Design review: a four-helix minibinder against an Actinomycetes PH domain-containing protein

The target is a PH domain-containing protein from Actinomycetes, and the chain shown may be one domain of it. The binder is a 66-residue minibinder with four helices joined by loops.

Target sequence: MSNTDPTSYDDGAIRCDGEGVSIRCYYPWGAKRIAYASIRGVETLSLTGANKVRRWRIWGSGDFVHWWNLDTRRPSKTAALVLDVGGRVRPTITPDDPPAVARILTDRIG

Starting design: QNHYAMMYAQNPELFNRFMRAIRRAKRAGDKEEAVRLYLEMFKEFMGPPSEEEERAAVRYAERLLQ

The structures and binding effects described here are all computed; none has been measured. The starting design has no settled placement on the target: the modelled complex is too uncertain to say which residues touch. It is the first incumbent. Each variant below is built on the incumbent of the moment, and its mutations are carried forward only if it is predicted to bind better.

1. The first mutation is A57R, in the binder's helix 4. Its predicted effect on the binder's hold on the target is a looser one, so Ala57 stays. The mutation swaps a small, nonpolar side chain for a long, positively charged one. Neither version gives a dependable pose, so there are no contacts to compare and the drop has no structural explanation.

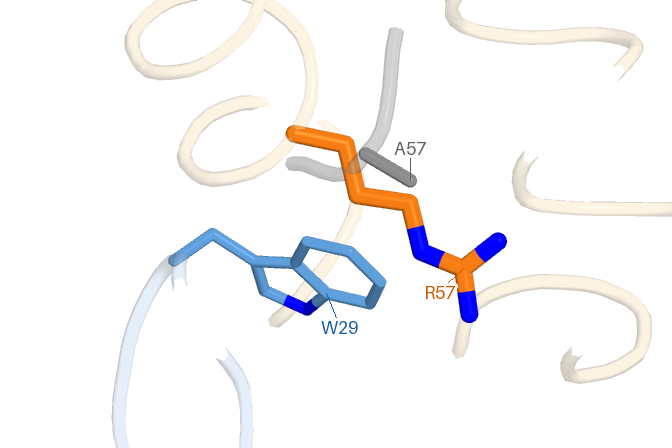
Close-up of A57R, with the old side chain in gray, the new one in orange and the target's Trp29 in blue. Here and below, any dashes link polar atoms that lie close in one sampled model; the text follows the consensus of the predictions, so the two can differ.

2. The next variant is F45Y + A57G, pairing a helix 3 position with the helix 4 position just discussed. For the binder in complex with the target, this is predicted to be a strongly affinity-enhancing change, and both mutations are carried forward. The model now commits to a pose. The binder's Tyr45 lies against the target's Phe64 and Trp67, a natural setting for an aromatic ring, while Gly57 makes only slight contact with the target's Trp29. The two mutations arrive together, so the gain cannot be assigned to either.

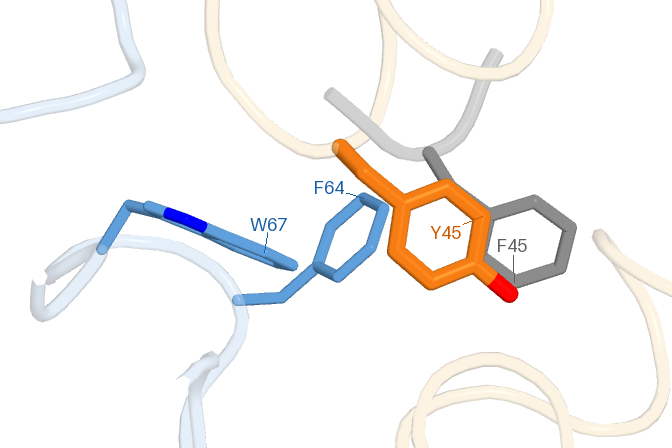
Close-up of F45Y, with the target's Phe64 and Trp67.

3. G47A + A56I adds bulk in the loop after helix 3 and in helix 4. It likely disfavors complex formation, according to the prediction, and the incumbent stands. Locally the contacts look richer. The binder's Gly47 only grazes the target's Val89, whereas Ala47 packs against it and makes a hydrogen bond from its backbone to Tyr26. Ile56 rests on the target's Trp29, where Ala56 had little contact. Elsewhere, the binder's Met46 loses its packing on the target's Trp59. That loss may contribute, but the contacts do not clearly explain the result.

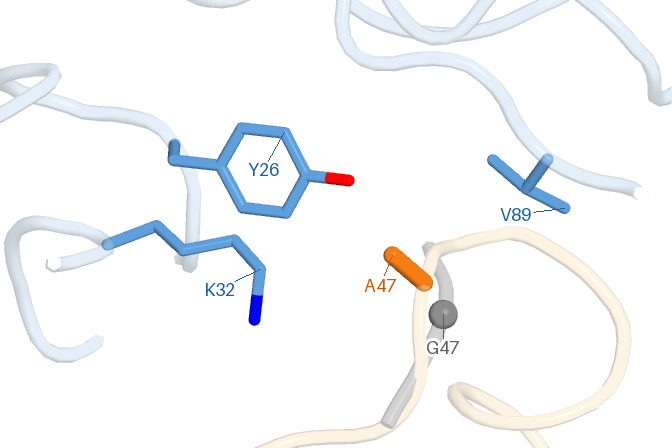
Close-up of G47A, with the target's Tyr26, Lys32 and Val89.

4. M46H + P48D changes the end of helix 3 and the loop beyond it. Relative to the incumbent, it is predicted to make the interaction with the target much weaker, and neither mutation is kept. In the incumbent, the binder's Met46 packs on the target's Tyr26, Tyr27, Trp59 and Trp67, and its backbone hydrogen-bonds to Tyr26. Pro48 sits lightly near Tyr27 and Lys32. In the variant the pose is no longer reliable at either position. Replacing nonpolar Met46 with a more polar side chain among aromatic rings is a plausible cause, though Asp48 could share the blame.

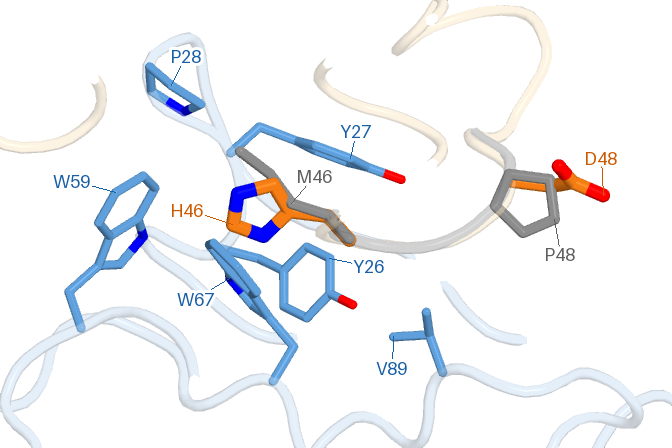
Close-up of M46H + P48D, laid onto the earlier design's pose, with the target's Tyr26, Tyr27, Pro28, Trp59, Trp67 and Val89.

5. L39V trims a nonpolar side chain in helix 3. Of the two, the incumbent and the variant, neither is predicted to be the better binder, so Leu39 stays. The binder's Leu39 packs on the target's Trp29, and the shorter Val39 has no steady contact with the target at all. Since losing that contact costs nothing noticeable in the prediction, Leu39 probably contributes little to binding.

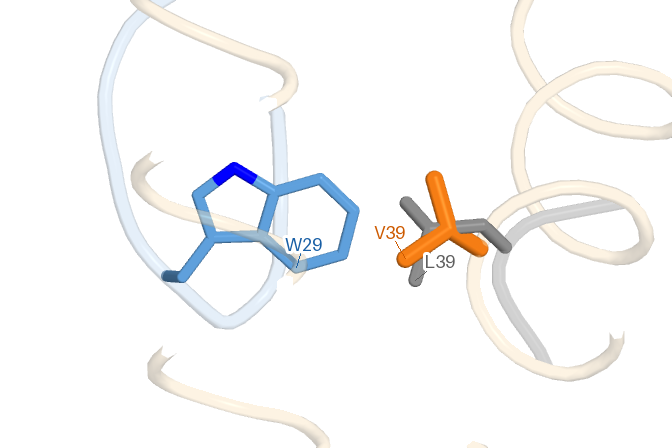
Close-up of L39V, with the target's Trp29.

6. F42Y adds a hydroxyl group to an aromatic ring in helix 3. The interface with the target is plausibly less stable after this mutation, by prediction, and Phe42 is retained. Both rings pack on the target's Pro28 and Trp29, so the direct contacts are unchanged. The recorded difference lies elsewhere: the binder's Met7 no longer packs on the target's Trp59. The added polar group may suit this largely nonpolar patch less well than plain Phe.

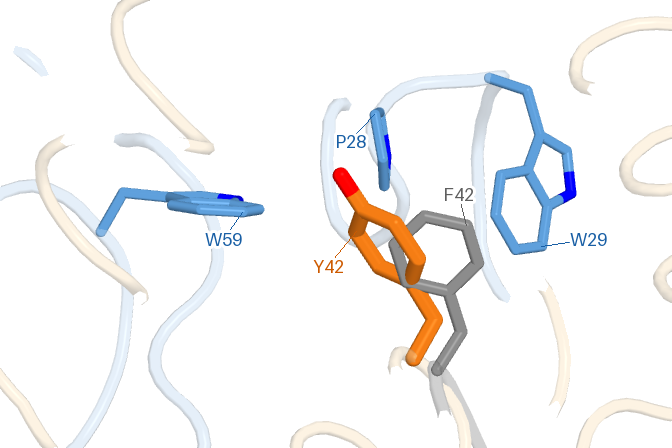
Close-up of F42Y, with the target's Pro28, Trp29 and Trp59.

7. M6Q puts a polar side chain in place of a nonpolar one in helix 1. The predicted effect on the binder's hold on the target is a tighter one, and Gln6 joins the incumbent. Both Met6 and Gln6 pack on the target's Trp59. Two other contacts disappear: the binder's Leu39 leaves the target's Trp29, and Phe42 leaves Pro28. On contacts alone this would not look like an improvement, so the reason remains open. What the variant does show is that a polar amide is acceptable against this tryptophan.

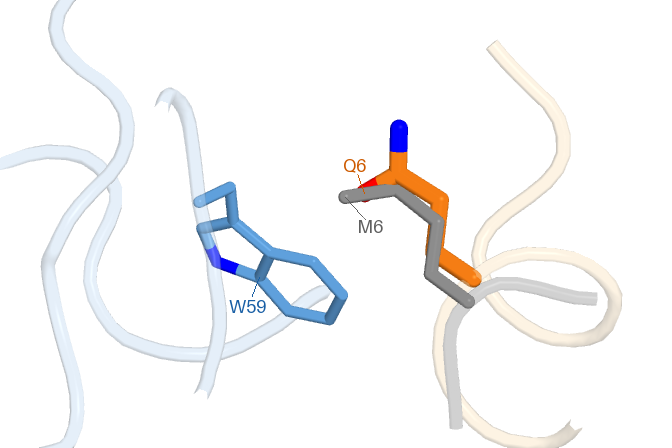
Close-up of M6Q, with the target's Trp59.

8. M46W returns to the end of helix 3, this time with a large aromatic side chain. For the binder in complex with the target, it is predicted to be a strongly affinity-reducing change, and Met46 is kept. Met46 now packs on the target's Tyr26, Tyr27, Pro28, Trp59 and Trp67, and its backbone still hydrogen-bonds to Tyr26. With Trp46 the model loses its confident placement. Trp is nonpolar enough for the surroundings, so its size is the likelier problem.

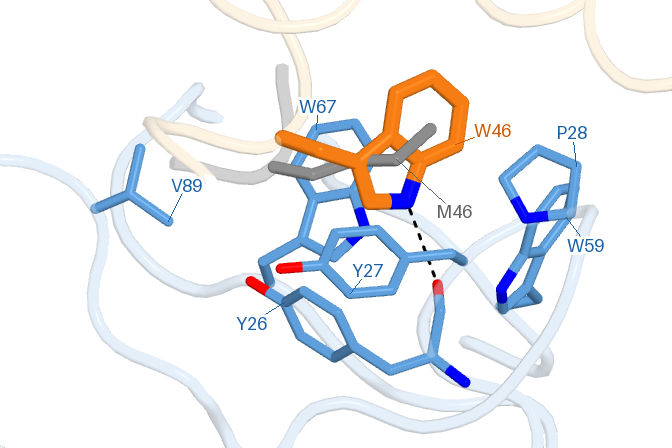
Close-up of M46W, with the target's Tyr26, Tyr27, Pro28, Trp59, Trp67 and Val89.

9. M46D places a negative charge at the same position. It likely disfavors complex formation, and by a large margin in the prediction, so the incumbent is unchanged. The contacts at stake are those just described for Met46, and again no trustworthy pose survives. A short, charged side chain cannot replace the nonpolar packing that Met46 provides among the target's aromatic residues, which probably explains much of the loss.

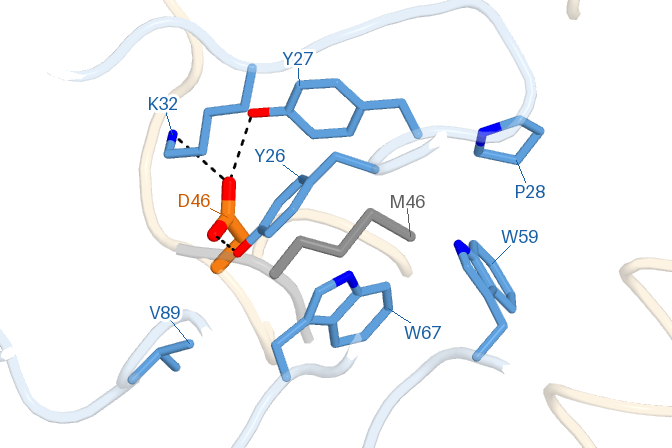
Close-up of M46D, with the target's Tyr26, Tyr27, Pro28, Lys32, Trp59, Trp67 and Val89.

10. P49M replaces a compact loop residue with a longer, flexible one. Relative to the incumbent, it is predicted to make the interaction with the target stronger, and Met49 is carried forward. The binder's Pro49 packs on the target's Tyr27; Met49 keeps that contact and also reaches Trp29. Nearby, the binder's Met7 gains packing on the target's Trp67, while Met46 gives up Trp59. The extra nonpolar contact made by the longer side chain is a reasonable explanation for the gain.

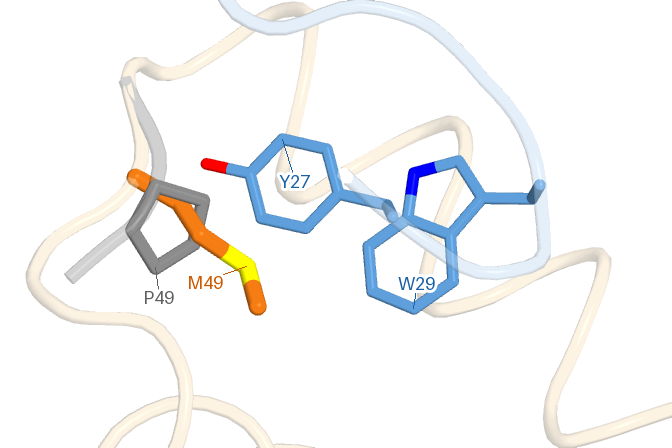
Close-up of P49M, with the target's Tyr27 and Trp29.

11. G57A restores the original residue at position 57 in helix 4. Of the incumbent and this variant, neither is predicted to be the better binder, and Gly57 stays. Ala57 packs on the target's Trp29, which Gly57 hardly reaches. Other contacts trade places. The binder's Met7 moves from the target's Trp67 to Trp59, Gln10 gains a side-chain hydrogen bond to the backbone of Trp59, and Glu53 gains a salt bridge with Lys32 but loses its backbone hydrogen bond to Trp29. These gains and losses may roughly cancel.

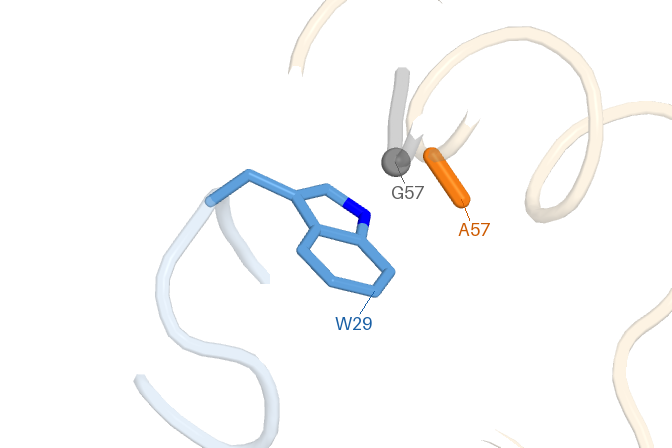
Close-up of G57A, with the target's Trp29.

12. H3Y exchanges one ring for another near the start of helix 1. The interface with the target is predicted to be plausibly as stable as before, so His3 remains. Both side chains pack on the target's Pro28 and Trp59. The binder's Glu53 gains a salt bridge with the target's Lys32, while Met7 loses its packing on Trp67. Either ring seems able to fill this spot, consistent with the level result.

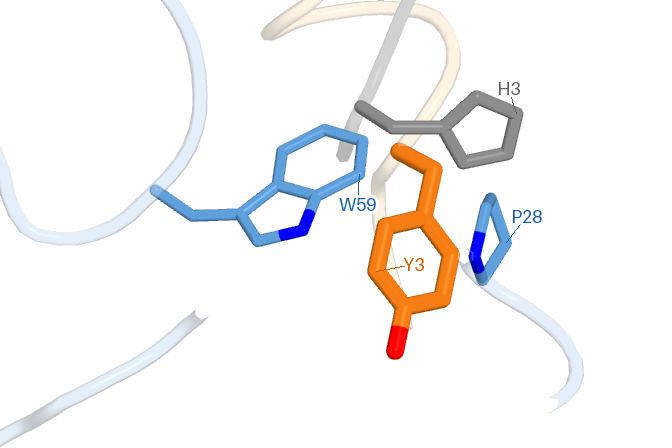
Close-up of H3Y, with the target's Pro28 and Trp59.

13. E53D shortens an acidic side chain in helix 4 without changing its charge. The predicted effect on the binder's hold on the target is neither tighter nor looser, and Glu53 stays. Asp53 keeps the hydrogen bond to the target's Tyr27, the packing on Tyr27 and Lys32, and the side-chain hydrogen bond to the backbone of Arg33. It loses the backbone hydrogen bond to Trp29. Elsewhere, the binder's Phe42 gains Pro28, Pro48 gains Val85 and Glu52 gains Arg33, while Gln10 loses Trp67. The retained acidic group probably accounts for much of the similarity.

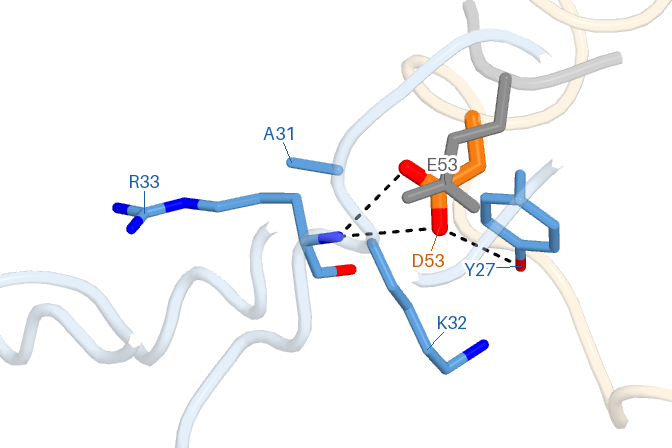
Close-up of E53D, with the target's Tyr27, Ala31, Lys32 and Arg33.

14. M46I + G57S combines a branched nonpolar residue in helix 3 with a small polar one in helix 4. For the binder in complex with the target, this is predicted to be a strongly affinity-reducing change, and neither mutation is kept. Ile46 still packs on the target's Tyr26, Tyr27 and Trp67, but it loses Pro28 and the backbone hydrogen bond to Tyr26. Ser57 packs on Trp29. The binder's Phe42 gains Pro28 and Trp59, and Glu53 gains a salt bridge with Lys32. Against that, Met7 and Gln10 both lose Trp67, and Glu44 loses its salt bridge with Arg88. The lost contacts around position 46 may matter most, but the pair is not separated here.

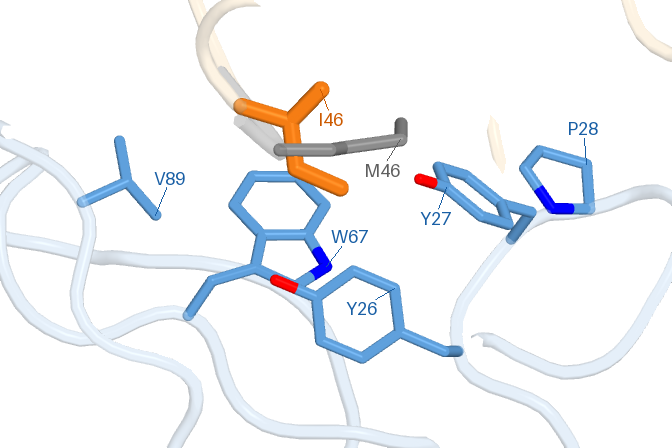
Close-up of M46I, with the target's Tyr26, Tyr27, Pro28, Trp67 and Val89.

15. Y45F removes the hydroxyl group at position 45 in helix 3, restoring the original residue. It likely favors complex formation, according to the prediction, and Phe45 is carried forward. Tyr45 and Phe45 pack alike on the target's Phe64 and Trp67, so the ring matters here more than the hydroxyl. New hydrogen bonds appear in helix 1: the binder's His3 side chain bonds to the backbones of the target's Cys25 and Tyr27, and the Gln6 side chain to the backbone of Trp68. These may account for the gain. The result also suggests that Tyr45 was not what made the earlier F45Y + A57G pair succeed, though the rest of the design has changed since.

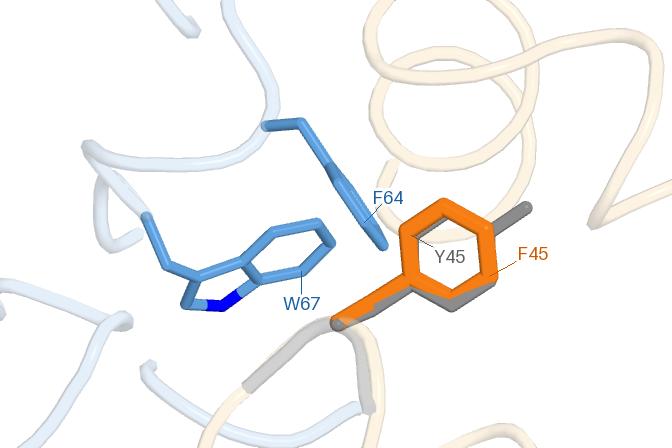
Close-up of Y45F, with the target's Phe64 and Trp67.

16. F42L + G47L places leucine in helix 3 and in the following loop. Relative to the incumbent, it is predicted to make the interaction with the target weaker, and both mutations are dropped. Leu42 packs on the target's Pro28 and Trp29, where Phe42 had only Trp29. Leu47 packs on Tyr26, Lys32, Ile34, Val85, Val89 and Pro91, and its backbone hydrogen-bonds to Tyr26. The binder's Gln10 also gains Asp63. However, His3 loses its hydrogen bond to the backbone of Tyr27, Gln10 loses one to the backbone of Phe64, and Glu44 loses its salt bridge with Arg88. Those polar losses may outweigh the added nonpolar contact.

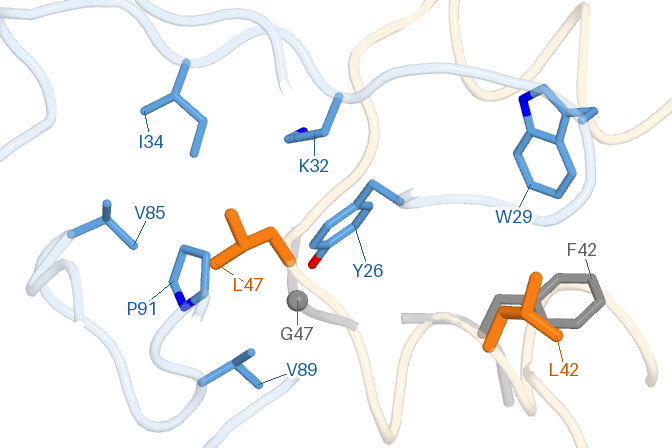
Close-up of F42L + G47L, with the target's Tyr26, Trp29, Lys32, Ile34, Val85, Val89 and Pro91.

17. L14I + P48D makes a conservative swap in helix 2 and puts a charge in the loop after helix 3. Of the incumbent and this variant, neither is predicted to be the better binder, and the incumbent is kept. Ile14 packs on the target's Phe64 just as Leu14 does. Position 48 hydrogen-bonds to Lys32 through its own backbone with either residue, which may be why the side chain matters little. The binder's Asn2 gains Leu70, and Glu44 gains Phe64.

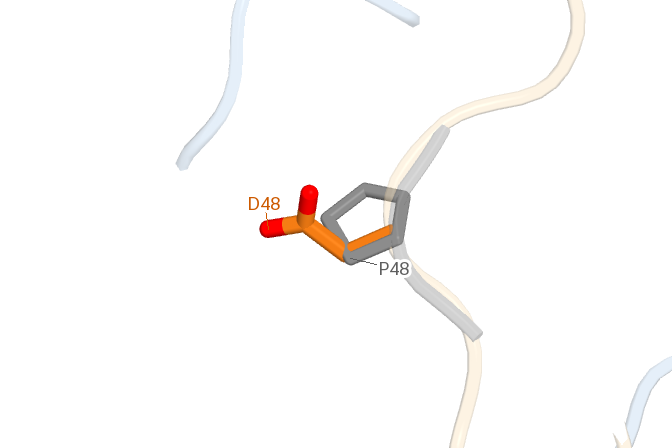
Close-up of P48D, where no target residue is close enough to be drawn.

18. F45W enlarges the aromatic side chain at position 45. The interface with the target is predicted to be plausibly as stable as before, and Phe45 stays. Trp45 packs on the same two target residues, Phe64 and Trp67. The binder's Gln10 gains Asp63 but loses its packing on Trp67 and its side-chain hydrogen bond to the backbone of Phe64. The preserved aromatic contact is the simplest reason for the even result.

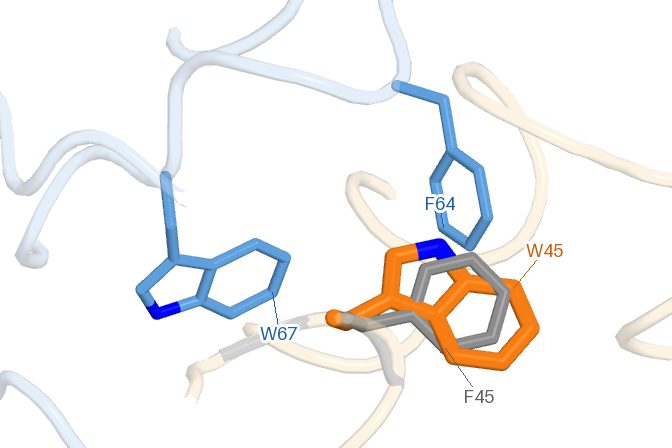
Close-up of F45W, with the target's Phe64 and Trp67.

19. Y60L replaces an aromatic side chain in helix 4 with a smaller nonpolar one. The predicted effect on the binder's hold on the target is neither tighter nor looser, so Tyr60 stays. Both residues pack on the target's Pro28 and Trp29, and the binder's Ala56 gains packing on Trp29. Nonpolar contact seems to be enough here, without a specific need for an aromatic ring.

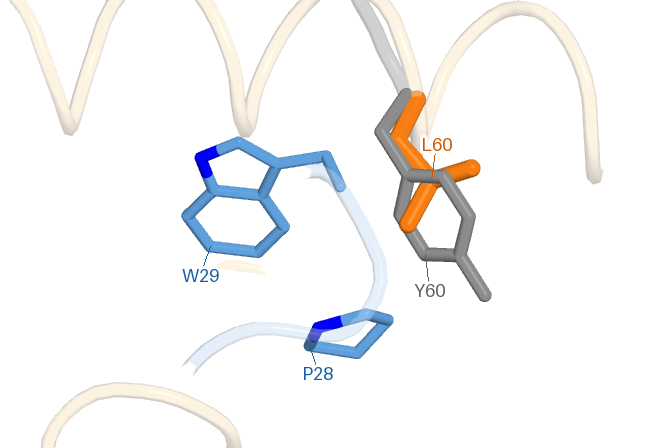
Close-up of Y60L, with the target's Pro28 and Trp29.

The best design overall is therefore the incumbent after Y45F. It differs from the starting design by M6Q, P49M and A57G, is predicted to bind far better, and has a confidently modelled interface.

Final design: QNHYAQMYAQNPELFNRFMRAIRRAKRAGDKEEAVRLYLEMFKEFMGPMSEEEERAGVRYAERLLQ

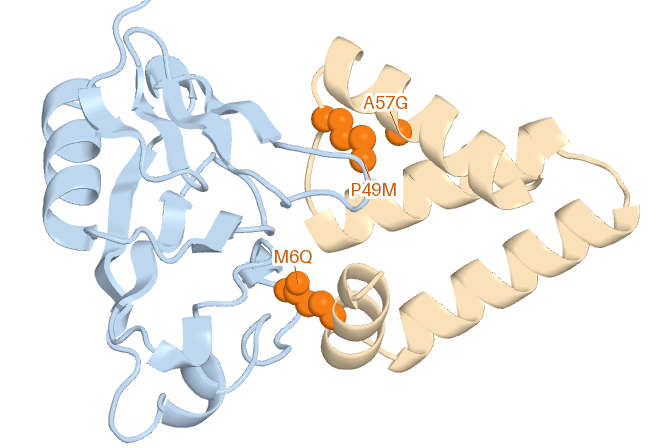
The whole final complex, with the target in pale blue, the binder in pale orange and the side chains that differ from the start as orange spheres.

What this target wants from a binder, as far as the predictions go, is nonpolar and aromatic packing on its Tyr26, Tyr27, Pro28, Trp29, Phe64 and Trp67, framed by well-placed polar contacts. Binder position 46 is the most sensitive one tested. The predictions favor Met there; His, Asp, Trp and Ile all accompany large losses, although His and Ile were tested only alongside other mutations. Position 45 calls for an aromatic ring, with Phe predicted better than Tyr and level with Trp. At position 42, Phe is favored: Tyr is predicted worse, and Leu appears only in a weaker pair.

In the loop, Met49 is favored over Pro for its added reach to the target's Trp29. Gly47 is best left alone, because both variants that filled it came out weaker, though always with a second mutation. Position 60 accepts Tyr or Leu, and position 14 seems to accept Leu or Ile.

Among the polar positions, Gln6 is favored over Met. An acidic residue at position 53 suits the target's Tyr27, Lys32 and the backbone of Arg33, with Glu and Asp predicted equal. Glu44 pairs with Arg88, and that salt bridge is missing from two of the weaker variants. His3 and Gln10 hydrogen-bond to the target's backbone, yet Tyr3 was predicted equal before His3 had formed those bonds.

Position 57 is best kept small. Gly and Ala are predicted equal in the later design, while Arg was unfavorable in the starting one. The main things to avoid are charge or excess bulk at position 46, and the assumption that more nonpolar contact always helps: two variants gained such contact and were still predicted to bind less well.